Biochemist: The target is ribosomal RNA large subunit methyltransferase H.

Target sequence: MKINIYAILKPTADNFDQIIKEFIKMSSKYAKVEVHYIFNKNIAKAQTIGEKESQLAYSQTYEPLLKGYNIALDVLGKRVDTYAFSSLIDNKNEVNFFIGGAYGFQREFLNKCDSVISLSDLTMAHKVANVVLTEQIFRSLCIQNNHPYHK

Starting binder: GSSSSSSSEKNKLMIPEFIKFLKEEKAKGVPDLEMIADIVLFLQYLMKKGANLDFSEEEKKEVAEILKDRPKVLKFYQSLIEEFRKELKR

Folding the sequences together gives this model.
Amino acid sequence: MKINIYAILKPTADNFDQIIKEFIKMSSKYAKVEVHYIFNKNIAKAQTIGEKESQLAYSQTYEPLLKGYNIALDVLGKRVDTYAFSSLIDNKNEVNFFIGGAYGFQREFLNKCDSVISLSDLTMAHKVANVVLTEQIFRSLCIQNNHPYHK
Amino acid sequence: GSSSSSSSEKNKLMIPEFIKFLKEEKAKGVPDLEMIADIVLFLQYLMKKGANLDFSEEEKKEVAEILKDRPKVLKFYQSLIEEFRKELKR
């Protein structure tokens, strides 16, 4: 099983990245999890212009990456609990998570995803969303394999 | 009333609950990575209830004392508070 996480974020080595790597390492027994940070010149420019331009730039970046089972994280997505999240990724060969930039997603991009979910009622910083996401992935793998981490 | 004032009232009720939670986690010997995940979930819950996570200096010192033997957790908590408060100001 392969899981890719794409985030519109400048790569930085910080405390969040350290924790994300630890969850990925703990998940490696069950799935190969990779995080891909994307922040190019087109995105940087669009974010100085406005919301619609930013959302378009995110779509242009992410659409070529659509493959396997594609899940967008969006605050207006369907809220899922731990068991619903686990069921969502169960029995998949490849799962791709897309974390939007500061301005969220175009509706057209969301319509191309297999699922649109929310991990919180609040907008989260991308690094915090990555920590939550990688923890939920590890917790789901533990549920599927009867590991005692989930309680 | 102002939302800042309302959030300050929520902090007074909610932050002591977070501190109690940390003491319980420490007493149980919860491993660092599990405590980090629990902290994320608990702080998200407080924000959902209207807290703005503006810890007083006394509260910051109390958290630091509870987590003094867990520098990874303490550093993560500090970074997390800064990120959550930035999101609330959007």

Structural biologist: All the structures and binding effects here come from computation rather than measurement.

Biochemist: The first candidate changes binder Phe76 to Leu. In helix 4, the ring rests against the target's Phe16, Ile19 and Val131. What happens?

Structural biologist: The substitution is predicted to impair binding, and no reliable pose emerges. Leucine is still hydrophobic, but may be too small to span that patch. We keep the starting binder as the working design.

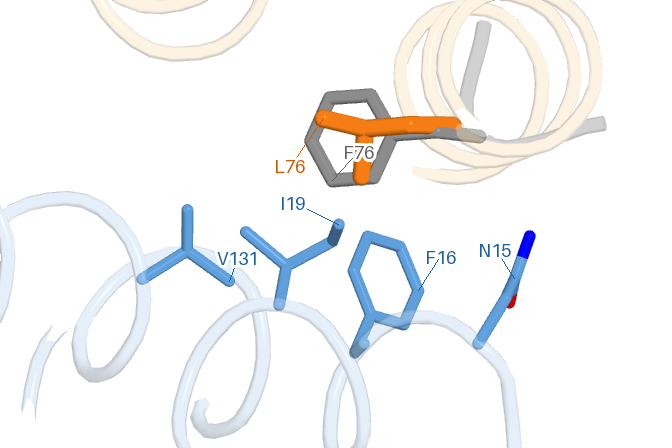
Binder Phe76 to Leu near target Phe16, Ile19 and Val131, with the old side chain gray, the new one orange and target residues blue. These views use one predicted model apiece and draw its polar contacts as dashes; a bond that most other predictions lack is treated as absent in the text.

Biochemist: What about Ser79 to His? This helix 4 serine hydrogen-bonds to target Asn15 and touches Phe16.

Structural biologist: That is predicted to destabilize the complex, leaving the binder's placement uncertain. Histidine can form hydrogen bonds, but its ring probably needs more room than this spot offers.

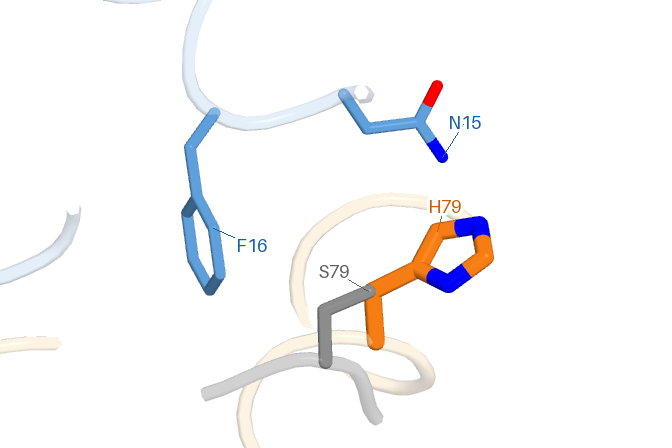
Ser79 to His beside target Asn15 and Phe16.

Biochemist: And Phe76 to Met, against the same target Phe16, Ile19 and Val131?

Structural biologist: Methionine is also predicted to impair binding, with no dependable pose. Since neither a branched nor a flexible hydrophobic chain replaces it, the broad aromatic ring seems to matter.

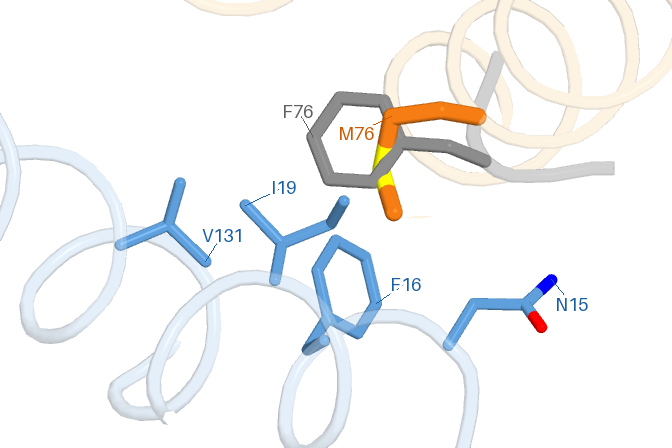
Phe76 to Met with target Phe16, Ile19 and Val131.

Biochemist: Farther along helix 4, Glu87 lies against target Met124 and Ala125. How does Glu87 to Asp fare?

Structural biologist: Predicted binding is essentially unchanged. The shorter acid only grazes Ala125, while binder Gln44 picks up Met124. Glutamate's contacts apparently contribute little, and the working design stays as it is.

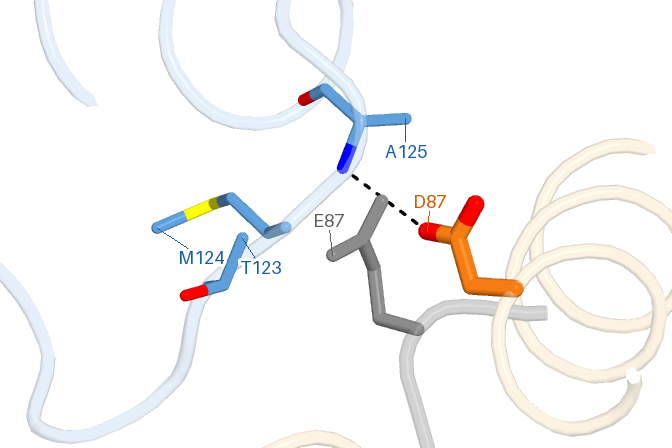
Glu87 to Asp near target Thr123, Met124 and Ala125.

Biochemist: In helix 2, Val40 just brushes target Val131 and Val132. What does Val40 to Ile do?

Structural biologist: It is predicted to improve binding. Isoleucine settles against both valines, so its extra carbon probably fills a hydrophobic gap. Ile40 enters the working design.

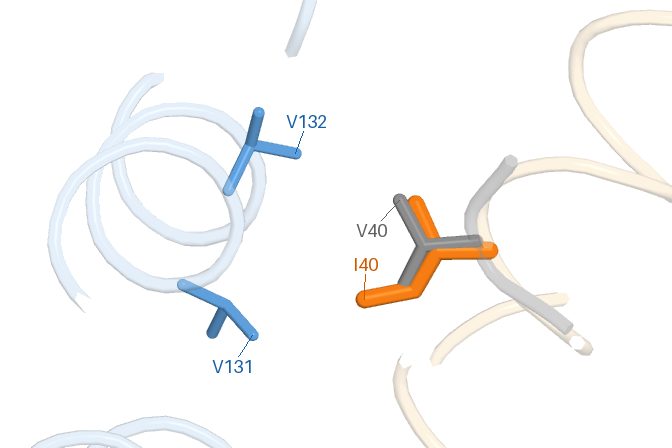
Val40 to Ile opposite target Val131 and Val132.

Biochemist: A turn earlier, binder Ile36 contacts target Ile19. What comes of Ile36 to Glu?

Structural biologist: It is predicted to destabilize the complex severely, and the binder cannot be placed with confidence. A carboxylate facing a hydrocarbon side chain would likely shed water without gaining a polar partner.

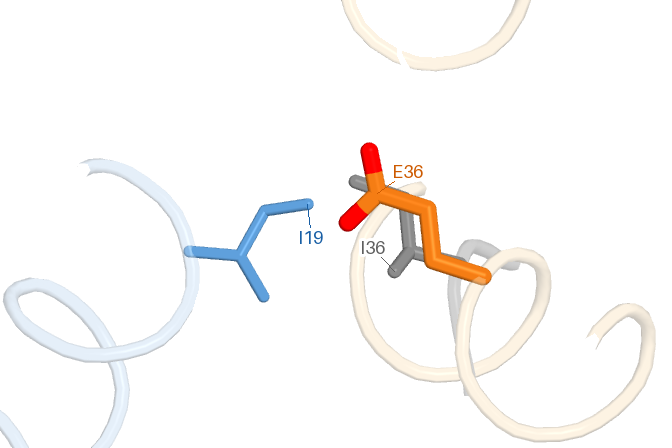
Ile36 to Glu facing target Ile19.

Biochemist: Its neighbor Ala37 sits against target Glu135. How about Ala37 to Val?

Structural biologist: The complex is predicted to be about as stable as before. Valine adds target Phe23, while binder Ile40 reaches Val128 and Lys48 reaches Leu122. Those additions bring no evident advantage, so alanine stays.

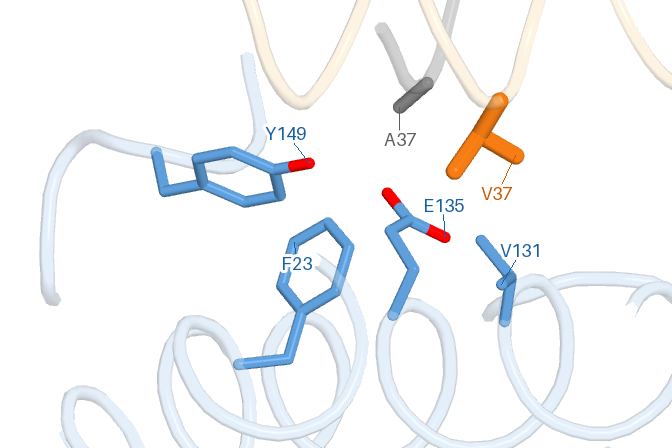
Ala37 to Val among target Phe23, Val131, Glu135 and Tyr149.

Biochemist: In the working design, Glu83 of helix 4 leans on target Phe16. What follows from Glu83 to Ile?

Structural biologist: This candidate is predicted to impair binding. Isoleucine touches both Phe16 and Val128, but binder Lys72 loses target Ile19. Perhaps branching near the backbone shifts the helix in a way that slender glutamate does not.

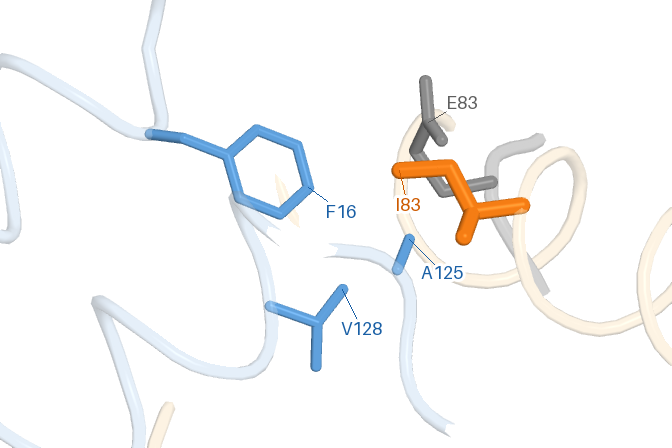
Glu83 to Ile near target Phe16, Ala125 and Val128.

Biochemist: Take Gln44 to Trp, in helix 2, where the glutamine meets target Met124.

Structural biologist: Tryptophan is predicted to destabilize the complex. It lies against Ser120 and Leu122 instead, and binder Glu83 gains Ala125. The contacts give no clear cause, though the bulky ring may fit awkwardly.

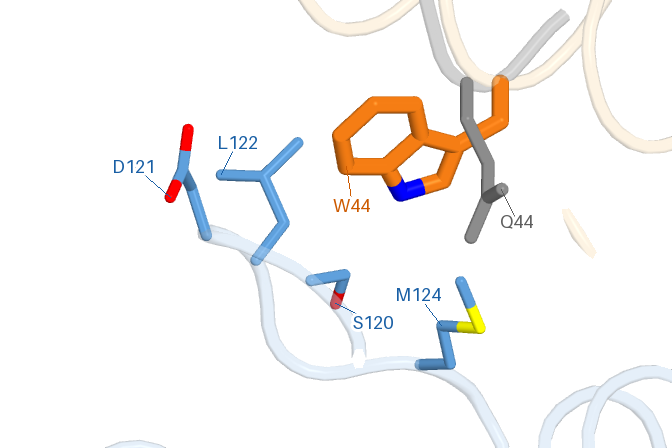
Ile36's helix-mate Gln44 to Trp, with target Ser120, Asp121, Leu122 and Met124.

Biochemist: What about Ile36 to Asp, again at the contact with target Ile19?

Structural biologist: It is predicted to impair binding greatly, with no trustworthy pose. Both acids have a similar effect, which points to charge at a hydrophobic contact rather than chain length.

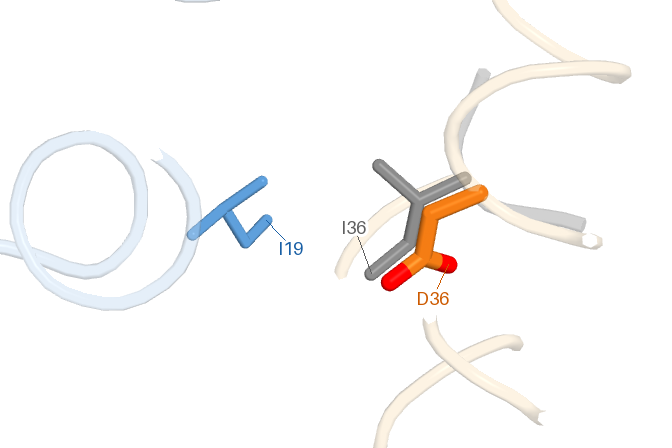
Ile36 to Asp facing target Ile19.

Biochemist: And Glu83 to Asp, shortening the side chain that rests on target Phe16?

Structural biologist: The complex is predicted to be destabilized. Aspartate loses Phe16 and only skims Ala125 and Val128, while binder Glu87 lets go of Ala125. Neither keeping the charge nor adding hydrophobicity suffices, suggesting that glutamate's length and shape count.

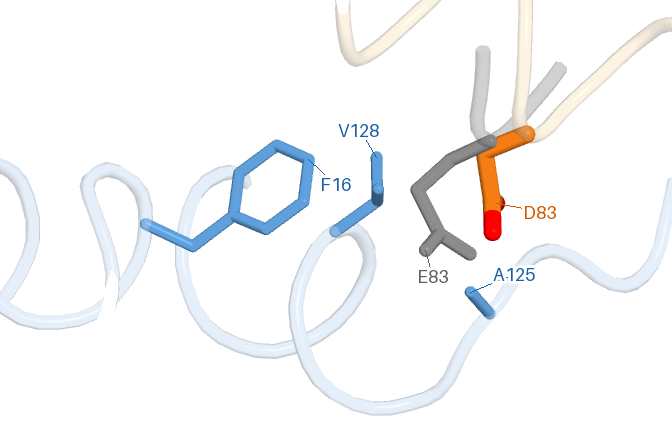
Glu83 to Asp near target Phe16, Ala125 and Val128.

Biochemist: Leu33 in helix 2 nestles among target Ile19, Glu22, Phe23 and Met26. What does Leu33 to Met give?

Structural biologist: It is predicted to improve binding substantially. Methionine keeps the same partners. Elsewhere, binder Glu87 trades Ala125 for Thr123, and Lys48 loses its salt bridge to target Asp121. That hardly explains the gain, though a flexible chain may fit the pocket more closely. Met33 is carried forward.

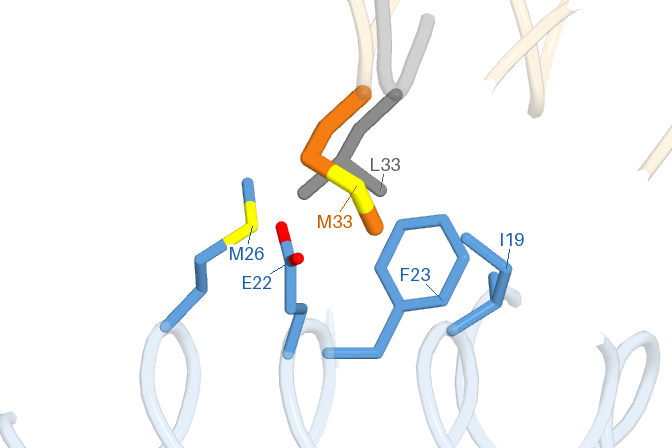
Leu33 to Met amid target Ile19, Glu22, Phe23 and Met26.

Biochemist: How does Ala37 to Gly turn out, removing the methyl group that touches target Glu135?

Structural biologist: Glycine is predicted to stabilize the complex and joins the working design. It only lightly touches Phe23, Glu135, Arg139 and Tyr149, and binder Leu80 loses Val128. However, binder Glu25 and Asp38 form salt bridges to target Lys151 and Arg139, respectively, and Glu34 meets Lys151. Valine was tolerated, so simple crowding is unlikely; glycine may instead let the helix settle differently.

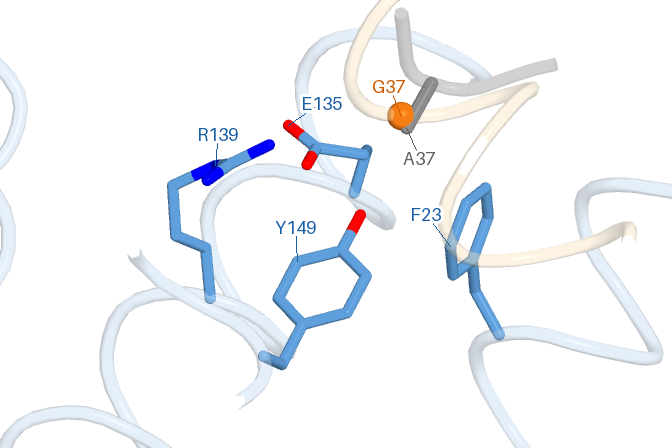
Ala37 to Gly near target Phe23, Glu135, Arg139 and Tyr149.

Biochemist: Lys75, in helix 4, touches target Asn15. What about Lys75 to Pro?

Structural biologist: It is predicted to leave binding much the same. Proline's backbone hydrogen-bonds to Asn15, so the lysine side chain looks dispensable, but the substitution is not adopted.

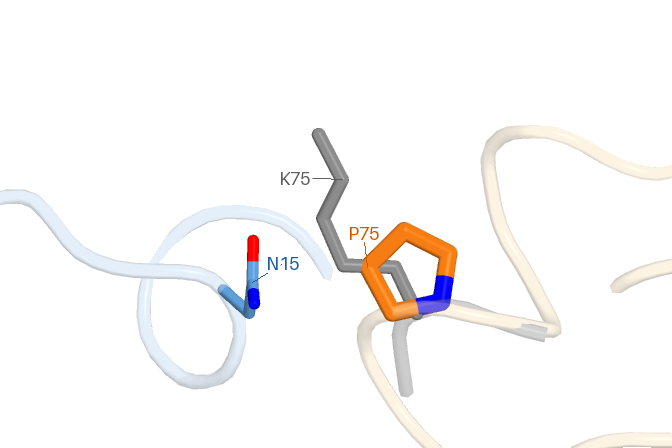
Lys75 to Pro beside target Asn15.

Biochemist: Binder Ile40 now rests against target Glu135. What happens with Ile40 to Lys?

Structural biologist: Lysine is predicted to destabilize the complex markedly, and no convincing pose remains. Although a salt bridge might seem possible, this position also faces the target's valines, where burying a charge is probably costly.

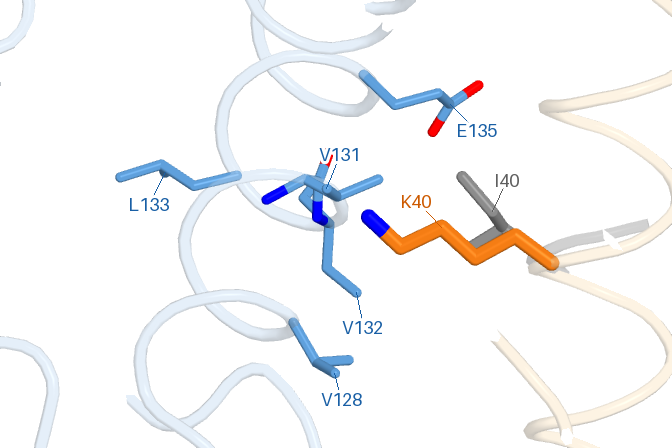
Ile40 to Lys, laid onto the earlier design's pose, with target Val128, Val131, Val132 and Glu135.

Biochemist: Binder Glu87 currently contacts target Thr123 and Met124. And Glu87 to Ala?

Structural biologist: That is predicted to improve binding, so we carry it forward. Alanine makes no lasting target contact. Binder Leu43 gains Leu122, and Gln44 moves its hydrogen bond from the Leu119 backbone to Ser120, while the Asp38 salt bridge and Phe84's contact with Val128 disappear. As aspartate made little difference, removing the charge may be what helps.

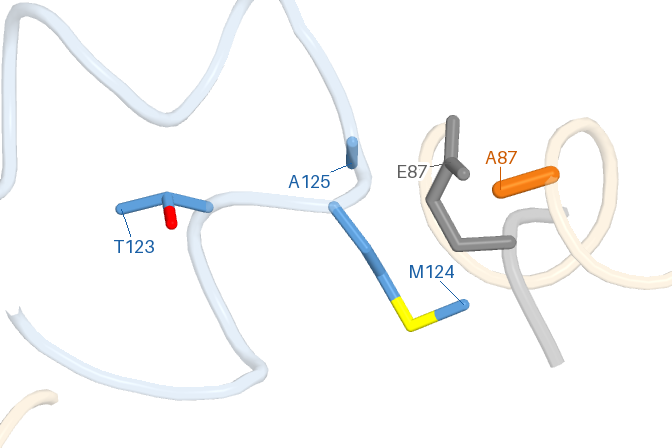
Glu87 to Ala near target Thr123, Met124 and Ala125.

Biochemist: What of Ser79 to Ile, where serine hydrogen-bonds to target Asn15 and touches Phe16?

Structural biologist: It is predicted to impair binding sharply. Isoleucine still touches Asn15, but loses the hydrogen bond and Phe16. Binder Phe84 regains Val128, while Leu43, Gln44 and Met47 lose packing against target Leu122, Ser120 and Asp121, respectively. Together with histidine, this suggests a need for something small and polar.

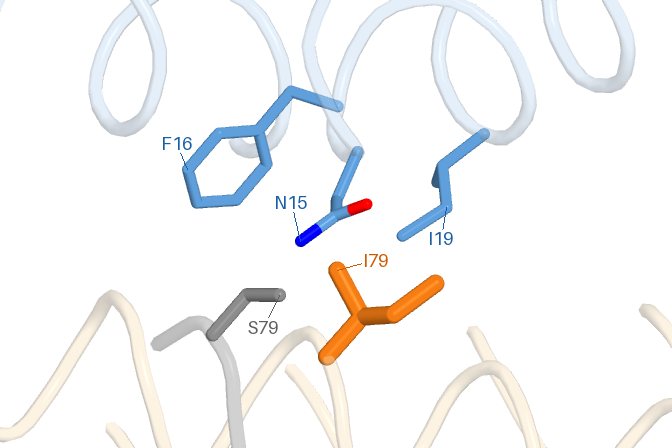
Ser79 to Ile with target Asn15, Phe16 and Ile19.

Biochemist: Leu41 in helix 2 lies along target Arg139. What does Leu41 to Gln do?

Structural biologist: Predicted stability hardly changes. Glutamine keeps that packing and hydrogen-bonds to target Thr82 and Arg139. Binder Phe84 gains Val128 and Ala87 gains Leu122, but Leu43 loses Leu122, and Gln44 leaves Ser120 for the Leu119 backbone. The gains and losses may cancel, and leucine stays.

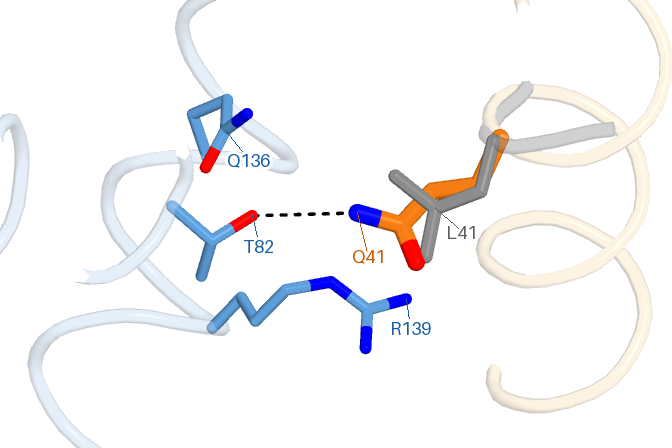
Leu41 to Gln near target Thr82, Gln136 and Arg139.

Biochemist: Which design comes out best overall?

Structural biologist: The one combining Leu33 to Met, Ala37 to Gly, Val40 to Ile and Glu87 to Ala. It is predicted to bind far better than the start, with a confidently modelled interface.

Final binder: GSSSSSSSEKNKLMIPEFIKFLKEEKAKGVPDMEMIGDIILFLQYLMKKGANLDFSEEEKKEVAEILKDRPKVLKFYQSLIEEFRKALKR

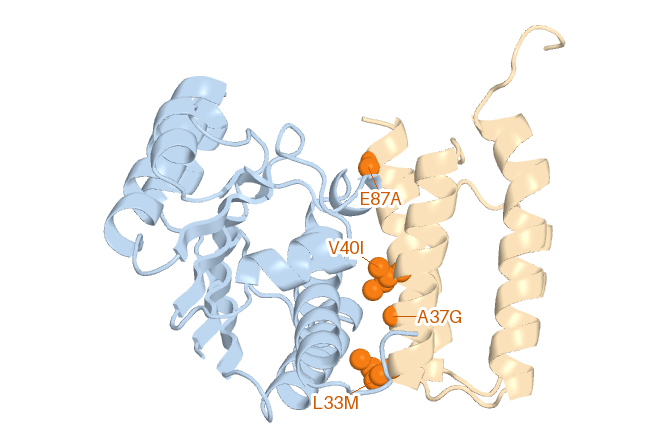
The whole final complex, with the target pale blue, the binder pale orange and side chains that differ from the start as orange spheres.

Biochemist: So what does this target want from a binder?

Structural biologist: The predictions favor well-fitted hydrophobic side chains on helices 2 and 4. That means methionine at 33 against target Ile19, Glu22, Phe23 and Met26, isoleucine at 36 against Ile19 and Phe23, isoleucine at 40 by Glu135, and an aromatic ring at 76 on Phe16 and Val131.

Around these, they favor glycine at 37, whose backbone hydrogen-bonds to target Arg139 in the final model, a small polar serine at 79 for Asn15, long glutamate at 83 along Phe16, and alanine over an acid at 87. Binder Gln44 hydrogen-bonds to target Ser120, and the untested Glu34 and Lys72 form salt bridges to Lys151 and Glu22. Positions 41 and 75 appear more forgiving.

The predictions argue most strongly against acids at 36, lysine at 40 and bulk at 79, and also against losing the ring at 76, shortening or branching 83, or placing tryptophan at 44.